# Editing a minibinder against a VCBS repeat-containing protein

The site on this target, a VCBS repeat-containing protein from Gammaproteobacteria, posed a mixed chemical problem. Acidic side chains lay among hydrophobic ones across its strands and loops, so a binder had to cover nonpolar surface without leaving charged groups cut off from both water and partners.

Target sequence: MKTRMVIFLLLNLGLSAQADERPTDVAATVITEAVGDLDNDGIAEKVVVLDTGLASDFGTQRAVLIYQNVGEQWRLWFYSEEGVLSSAHGGMFGDPFLGIEIERGALVINHFGGSMQKWSYVHRFRFNDGNWDLIGATIEYGLLECEYVNFDFNIVTGKAIYTDVNEACREGEIPNIESHELTIELDDIPRLDSFYPGNTELYLSDIDKMIYY

Starting binder, a helical design of 93 residues: MITEEEKEEVISFLKELAKSTKSRRFRNMALALIRLLEDGGEPNAIRAVFEAALLLAKAGETEYAEKVIEIAERLKDEEGEDFLERAKKILKR

Modelled complex:
């Protein structure tokens, strides 16, 4: 059956990078792929999001694999067990992972989850001097149909916008959008090899707010 | 009980929105509701229908929103009624 071919291809492409803690009989599954030029050399890379099959606190672990085309062969260039939330991390929504894109040389990772209170992450990574730097994060949380926060953070420039949105869902409310423009200097740039969505705490002292991105 | 035919219809409307919208917010919400309809079990799939009605109405997909409202009215979900009523307000019903 074709299922065994998919498993063999995944294992051949990334076996050595994922073998550290995995039982040998656990089958990895490709969730999605994207192809595009990520290092501006005119040759496309391939990004694969893999479900490793290894247990996590919320379902099974995911991994990000990035391949370069070298001599008409895909060679594993980067591997991280971070960057993509586990398969059941989305609460009522189950799997929070919505997919990846390659846009203007950046890898974009999308997540959505929650229950009545919902959360959404869009994270952008760029290859820079040997590292996959987080260059942007857009998060939303709250009652996304009603009253919620949008936080749009350009990590390269340090400029961020924190927006409180009230769509006046309840009787007597007046719609309101209140934005705060901030300048934030991070001590360390988050990187794809150690960045798990939603786990980075940021205190916005100018407006006395806590953000998790 | 939501039928498979009804799930597939709502999913098709959400896929069209995800394809046509210029809003990443609307696209990602549509994709999340599709996931919920496909994998969420019946109570969550029913709630996703109610939320889809509001999303489609907010996105200006009036004909799709009206069809999803009809499905939601047959299904009945007391906790989802706020989504339905807000969708109807947007459509001026």
């Amino acid at each position: 059956m074709k299922t065994r071919m998919v498993i063999f291809l995944l294992l051949n492409l990334g076996l050595s990078a994922q073998a550290d803690e995995r039982p040998t009989d656990v089958a990895a599954t490709v969730i999605t792929e994207a192809v595009g030029d990520l290092d501006n050399d005119g040759i496309a890379e391939k990004v694969v999001v893999l479900d490793t099959g290894l247990a996590s606190d919320f379902g099974t672990q995911r991994a990000v694999l990035i391949y370069q085309n070298v001599g008409e062969q895909w060679r594993l260039w980067f591997y991280s067990e971070e960057g993509v939330l586990s398969s059941a991390h989305g609460g009522m929504f189950g799997d929070p992972f919505l997919g990846i894109e390659i846009e203007r040389g950046a890898l974009v990772i999308n997540h959505f989850g929650g229950s009545m209170q919902k959360w959404s992450y869009v994270h952008r990574f760029r290859f820079n001097d040997g590292n996959w730097d987080l260059i942007g994060a857009t998060i939303e949380y709250g009652l996304l149909e009603c009253e919620y926060v949008n936080f749009d953070f350009n990590i390269v420039t340090g400029k961020a916008i924190y927006t409180d949105v009230n769509e006046a869902c309840r009787e007597g409310e007046i719609p309101n959008i209140e934005s705060h423009e901030l300048t934030i200097e991070l001590d360390d740039i988050p990187r794809l090899d150690s960045f798990y969505p939603g786990n980075t705490e940021l205190y916005l002292s100018d407006i006395d707010k806590m953000i998790y991105y | 009980m939501i039928t498979e035919e009804e799930k597939e219809e709502v999913i098709s409307f959400l896929k069209e929105l995800a394809k046509s919208t210029k809003s990443r917010r609307f696209r990602n919400m549509a994709l999340a509701l599709i996931r919920l309809l496909e994998d969420g079990g019946e109570p969550n799939a029913i709630r996703a229908v109610f939320e889809a009605a509001l999303l489609l109405a907010k996105a200006g997909e009036t004909e799709y929103a009206e069809k999803v409202i009809e499905i939601a009215e047959r299904l009945k979900d007391e906790e989802g009624e706020d989504f339905l009523e807000r969708a109807k307000k947007i459509l001026k019903r």

All structures and effects described here came from computational prediction, and real binding may differ. Each variant was made from the current lead, the best design up to that point, and compared with it. Residues cited with numbers of 92 or higher belong to the target, and the rest to the binder.

## N28R and R86Y

The binder's N28, on helix 2, lay against target L98 and hydrogen-bonded to N110. Its R86, on helix 5, touched E145 and C169 and formed a salt bridge with E167. With N28R and R86Y together, predicted affinity decreased sharply.

Y86 found C146, C169 and R170, but R28 lost N110, and nearby R24 lost its bonds to E101, E103 and N110. The long arginine may have disturbed its neighbor, although this variant alone could not separate the edits.

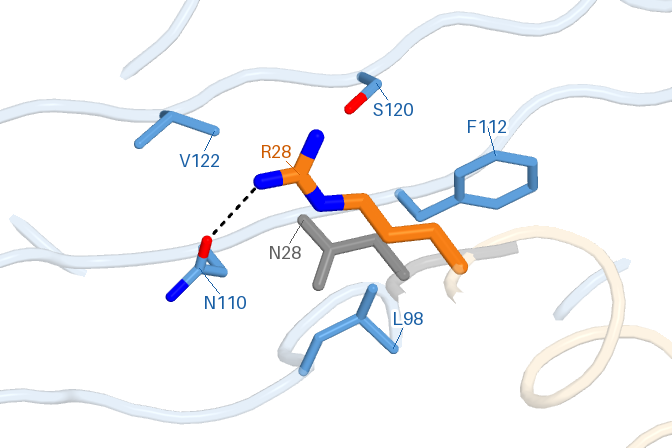
N28R beside target L98, N110 and F112, with the old side chain gray, the new one orange and target residues blue. In every panel, a dashed line is a polar contact in that particular model; only those that persist from model to model count as bonds in the text.

## M29I and A32G

On helix 2, M29 rested on target F112, and A32 on F93 and F112. Combining M29I with A32G made predicted binding weaker.

I29 kept F112 and added L144, while G32 hardly reached the rings, and salt bridges to E101 and E140 disappeared. Glycine's missing methyl group and isoleucine's branching could each have unsettled the helix.

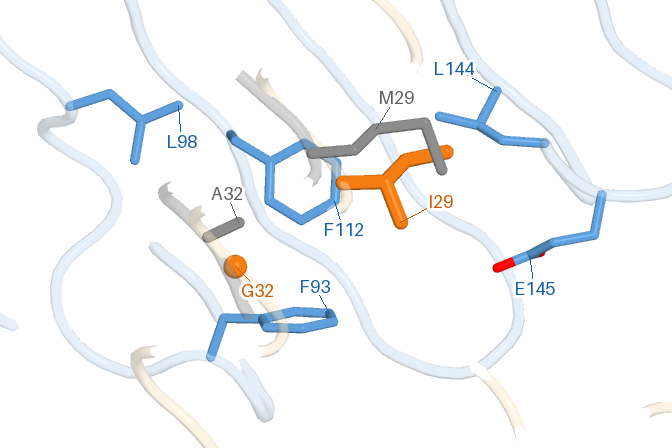
M29I and A32G near target F93, F112 and L144.

## R24Y and R27V

R24Y and R27V removed positive charges from helix 2. R24 had paired with target E101 and E103, hydrogen-bonded to N110 and touched V122, while R27 had also paired with E101. Predicted binding was much weaker.

Neither replacement held a lasting contact, probably because neutral side chains offered these acidic strand residues little attraction.

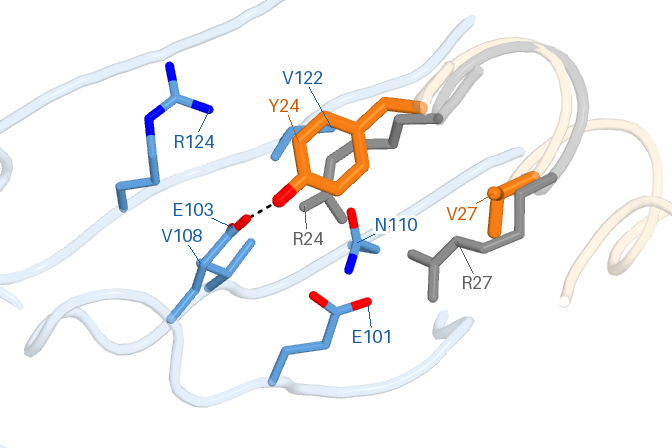
R24Y and R27V with target E101, E103, N110 and V122.

## R27T

R27T changed only the arginine at position 27, a salt-bridge partner of target E101. Predicted affinity decreased.

Threonine made no consistent contact, and nothing else shifted. This suggested that the lost charge pair mattered in its own right.

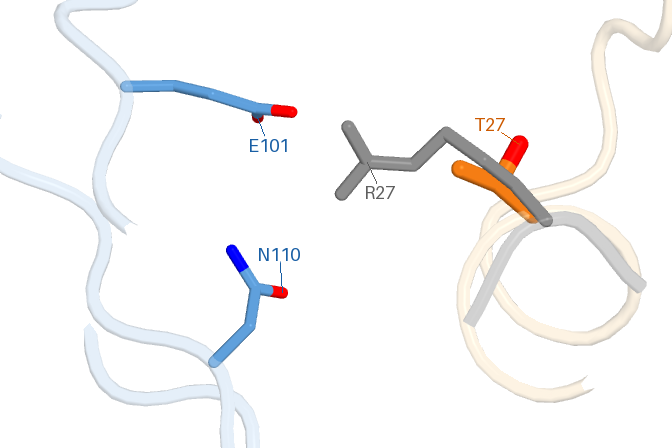
R27T near target E101 and N110.

## E51R and F83Y

E51, on helix 3, paired with target K118 but sat near the like-charged E145, which F83 on helix 5 touched. E51R and F83Y left predicted affinity about the same, and neither was kept.

R51 now paired with E145 and faced the positive K118, while Y83 still touched E145. Reversing the charge apparently exchanged one attraction and repulsion for another.

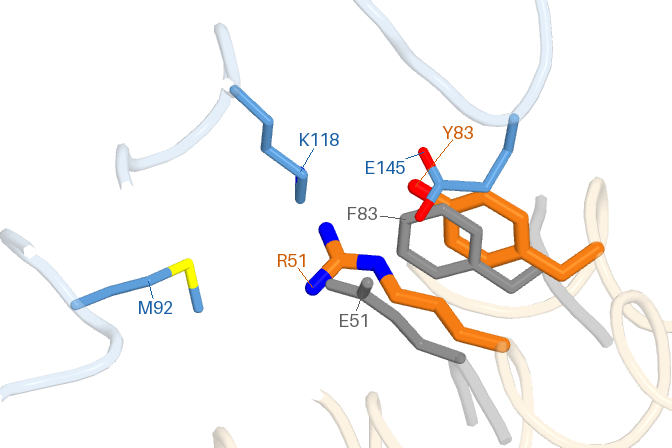
E51R and F83Y beside target K118 and E145.

## R24K

R24K preserved the positive charge of the residue that engaged target E101, E103, N110 and V122. The variant had weaker predicted binding.

Lysine retained E103 and V122 but let go of E101 and N110. Charge alone seemed insufficient: arginine's broad guanidinium group can bridge partners that lysine's compact amine struggles to span.

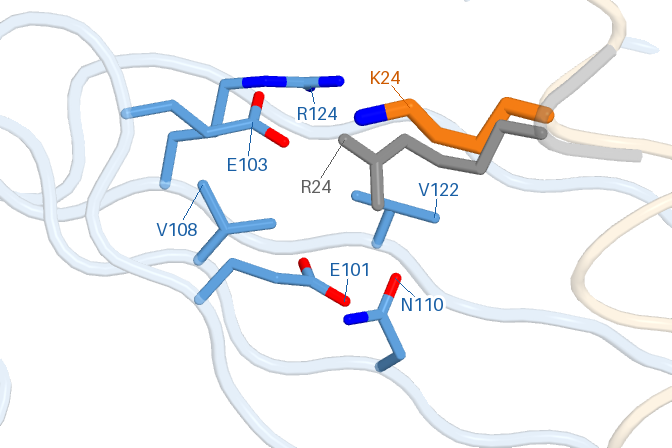
R24K among target E101, E103, N110 and V122.

## R27N and L31M

R27N replaced a partner of target E101, and L31M replaced a helix 2 leucine lying against L98. There was a large decrease in predicted affinity.

Both new side chains lacked stable contacts, and the distant R86 lost its bonds to E145 and E167. Giving up a charge pair and a hydrophobic contact together may have shifted the whole binder.

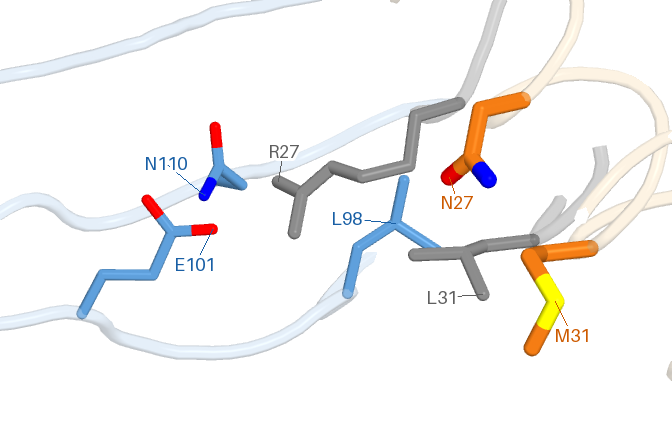
R27N and L31M near target L98, E101 and N110.

## R86Y

R86Y was next made alone, replacing the arginine that bonded to the target's E145 backbone, paired with E167 and touched C169. Predicted affinity increased, and this variant became the current lead.

The tyrosine hydrogen-bonded to E167 and lay against both it and C169. Nearby, binder D82 gained a salt bridge with R170, and F83 reached C146. A ring tipped with a hydroxyl probably suited this loop by offering both packing and polar bonding. The result also implicated N28R in the first variant's decline.

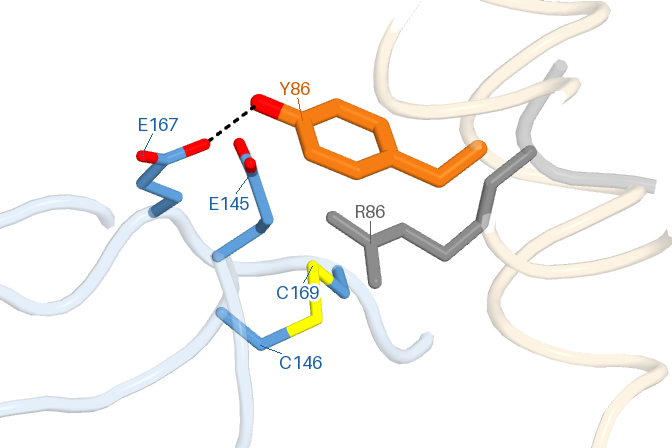
R86Y beside target E145, C146, E167 and C169.

## R25S

R25S shortened a helix 2 arginine that paired with target E140 and leaned on Y148. Predicted binding was essentially unchanged, so the current lead kept R25.

Serine hydrogen-bonded to E140, while binder M29 traded L144 for K118. The new bond may have compensated, or the salt bridge may have contributed little.

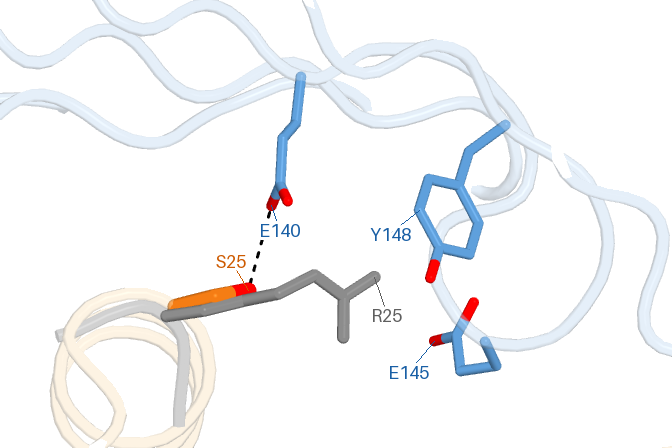
R25S with target E140, E145 and Y148.

## N28Q

N28Q added a methylene group to the side chain that touched target L98 and hydrogen-bonded to N110. Predicted binding became far weaker.

Glutamine kept L98 but reached F112 and S120 in place of N110. Binder R24 lost its salt bridges to E101 and E103, and R25 its bridge to E140. As with N28R, extra length appeared to disrupt the surrounding polar network.

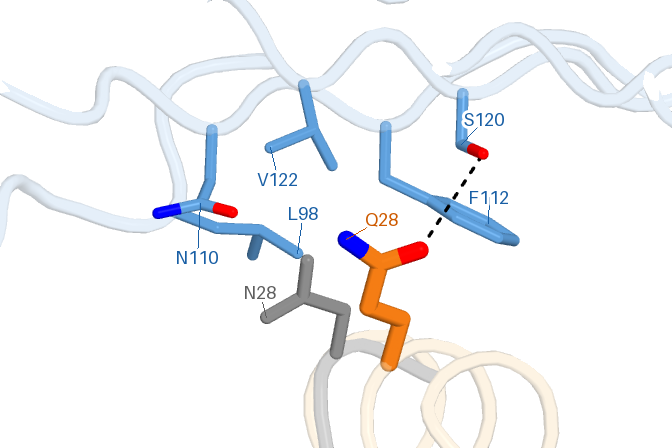
N28Q among target L98, N110, F112 and S120.

## R25S and F26M

R25S again removed the arginine contacting target E140 and Y148, now alongside F26M at a helix 2 position with no regular target contact. Predicted affinity held roughly level, and the edits were dropped.

S25 bonded to E140 as before, and M26 stayed out of steady contact, which likely explained the resemblance to R25S alone.

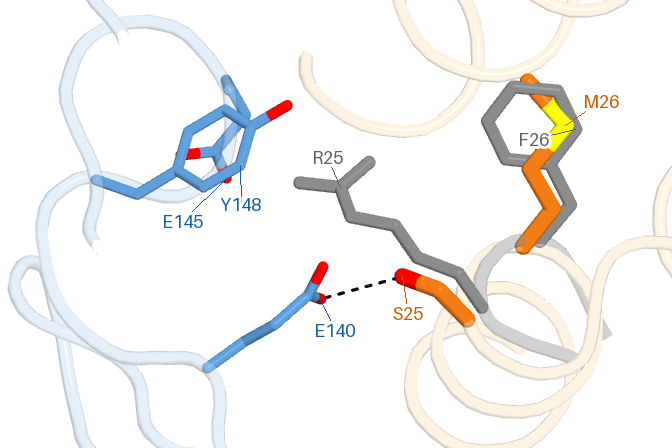
R25S and F26M near target E140, E145 and Y148.

## R24P and K58R

R24P replaced the arginine spanning target E101, E103 and N110, while K58R replaced a helix 3 lysine paired with E145 and E167. Together they greatly decreased predicted affinity.

R58 kept E167, but P24 only grazed V122, and binder N28 lost N110. Proline supplies neither charge nor a hydrogen-bond donor, making it a plausible cause, though K58R was never tested alone.

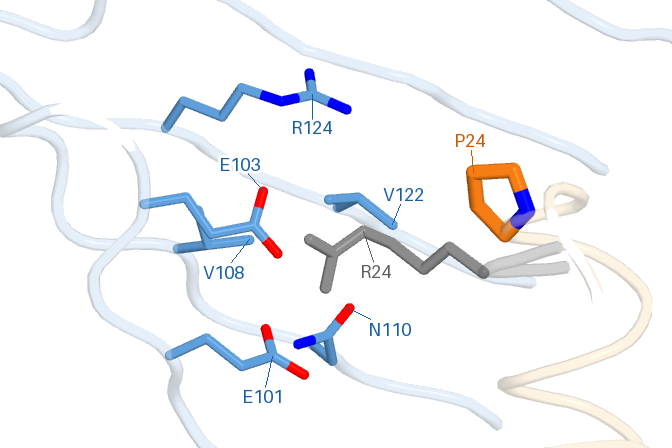
R24P with target E101, E103, N110 and V122.

## R25S and M29E

This variant combined R25S, beside target E140 and Y148, with M29E, where methionine had touched F112, L144 and E145. Much weaker predicted binding followed.

S25 again bonded to E140. E29 stayed against F112 but brought negative charge close to E145. Since R25S alone had been neutral, M29E was the likely cause, presumably through repulsion and the cost of placing a carboxylate against nonpolar surface.

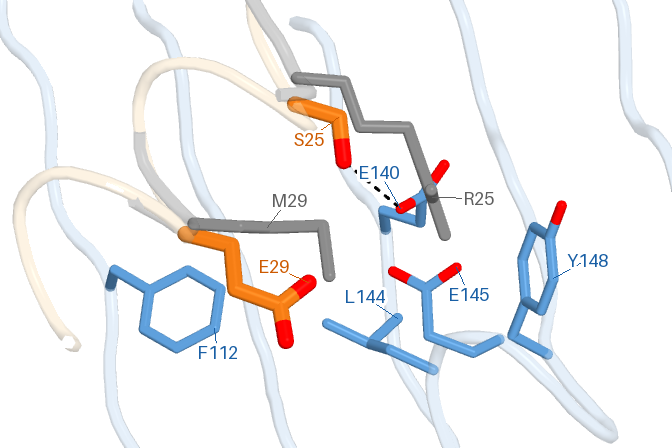
M29E and R25S near target F112, E140, L144 and E145.

## A32L and E51R

A32L enlarged the alanine tucked against target F93 and F112, and E51R reversed the charge paired with K118. Predicted affinity decreased steeply.

The binder could not be placed reliably, so no contacts explained the result. Crowding by leucine was a reasonable guess, since E51R had been tolerated alongside F83Y.

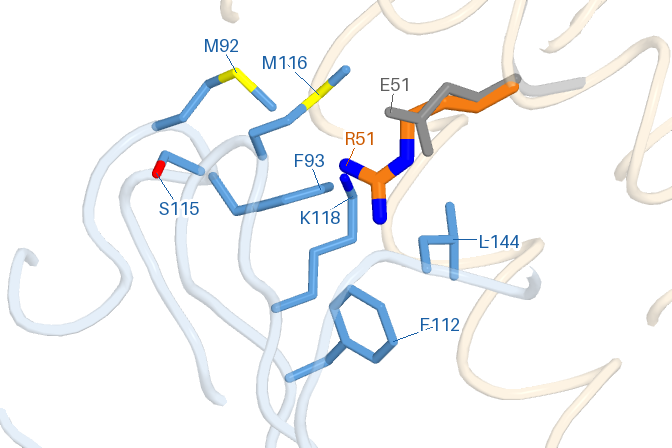
E51R, with the variant laid onto the earlier design's pose, near target M116, K118 and L144.

## R27Y

R27Y put an aromatic ring where arginine had paired with target E101. The result was far weaker predicted binding.

Tyrosine merely brushed E101, while binder N28 lost its packing against N110 and M29 lost L144. As with threonine, a hydroxyl seemed a poor substitute for a long, positively charged side chain.

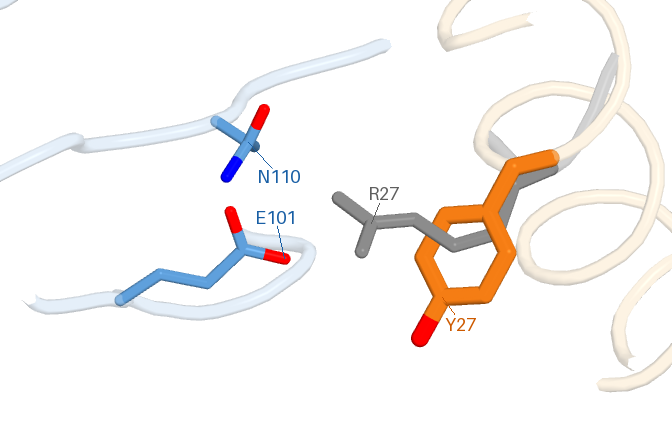
R27Y beside target E101 and N110.

## R24P and R35K

R24P, at the position facing target E101, E103 and N110, was now paired with R35K. Farther along helix 2, R35 had hydrogen-bonded to the backbone of D95 and F97. Predicted affinity decreased by a wide margin.

Lysine preserved those backbone bonds, whereas proline scarcely reached V122, and binder N28 switched its hydrogen bond from N110 to S120. The contacts again pointed toward position 24, without clearing R35K.

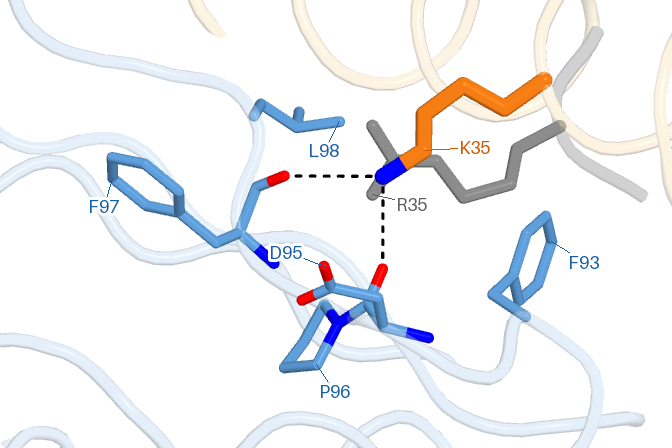
R35K near target D95, P96 and F97.

## R25L and Y86V

R25L replaced the arginine against target E140 and Y148, and Y86V the tyrosine against E167 and C169. Binding was predicted to be weaker.

L25 touched E140 without a salt bridge, and V86 kept only C169. Valine may have been too short for the loop, but leucine's inability to hydrogen-bond to E140 could also have counted.

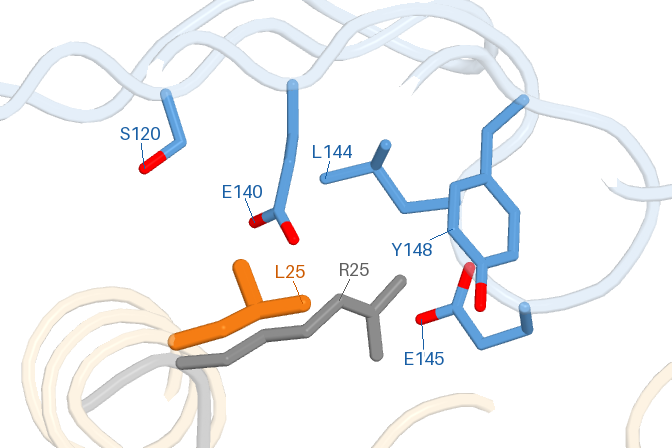
R25L with target E140, L144 and Y148.

## D82I and K89R

On helix 5, D82I removed a salt bridge with target R170, and K89R changed a lysine that had no persistent target contact. Predicted binding was stronger, and both edits joined the current lead.

I82 nestled against C169 and R170, while R89 hydrogen-bonded to the C169 backbone and touched E171. Broader coverage of this loop probably outweighed the lost charge pair, though neither edit was isolated.

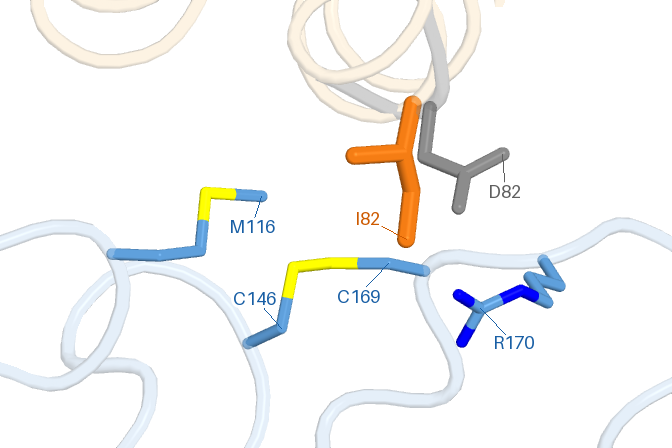
D82I beside target C146, C169 and R170.

## The design with D82I, R86Y and K89R

The best design overall carried these three helix 5 edits, and its predicted binding was far stronger than that of the starting design.

Final sequence: MITEEEKEEVISFLKELAKSTKSRRFRNMALALIRLLEDGGEPNAIRAVFEAALLLAKAGETEYAEKVIEIAERLKDEEGEIFLEYAKRILKR

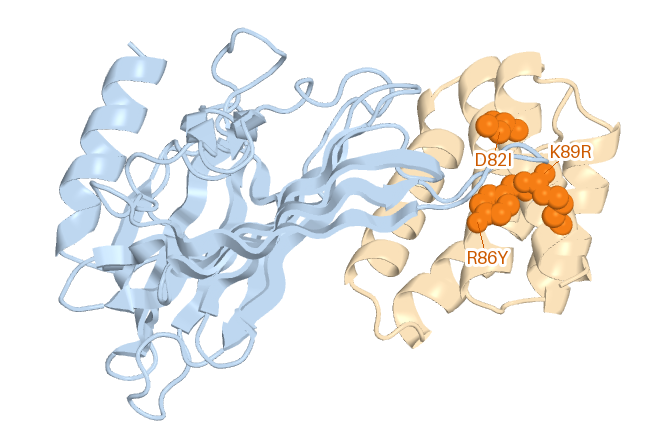
The final complex, with the target pale blue, the binder pale orange and the side chains changed by D82I, R86Y and K89R as orange spheres.

## What this target wants from a binder

The predictions favored a precise polar network on binder helix 2: arginine at 24 spanning target E101, E103 and N110, arginine at 27 paired with E101, and a short asparagine at 28 bonded to N110. Beside it, they favored M29, L31 and a small A32 over the target's F93, L98 and F112, although that evidence came from paired edits. Position 25 was more forgiving, accepting arginine or serine opposite E140.

The predicted gains came where helix 5 met the target loop from E167 to E171. There the preference was for tyrosine at 86 and for isoleucine at 82 together with arginine at 89, combining close packing with hydrogen bonds.

The predictions argued against neutralizing 24 or 27, lengthening 28 or placing an acid at 29, and less certainly against shrinking or enlarging 32. Even the conservative R24K and N28Q decreased predicted affinity, suggesting that this site needs side chains matched in reach and shape as well as charge.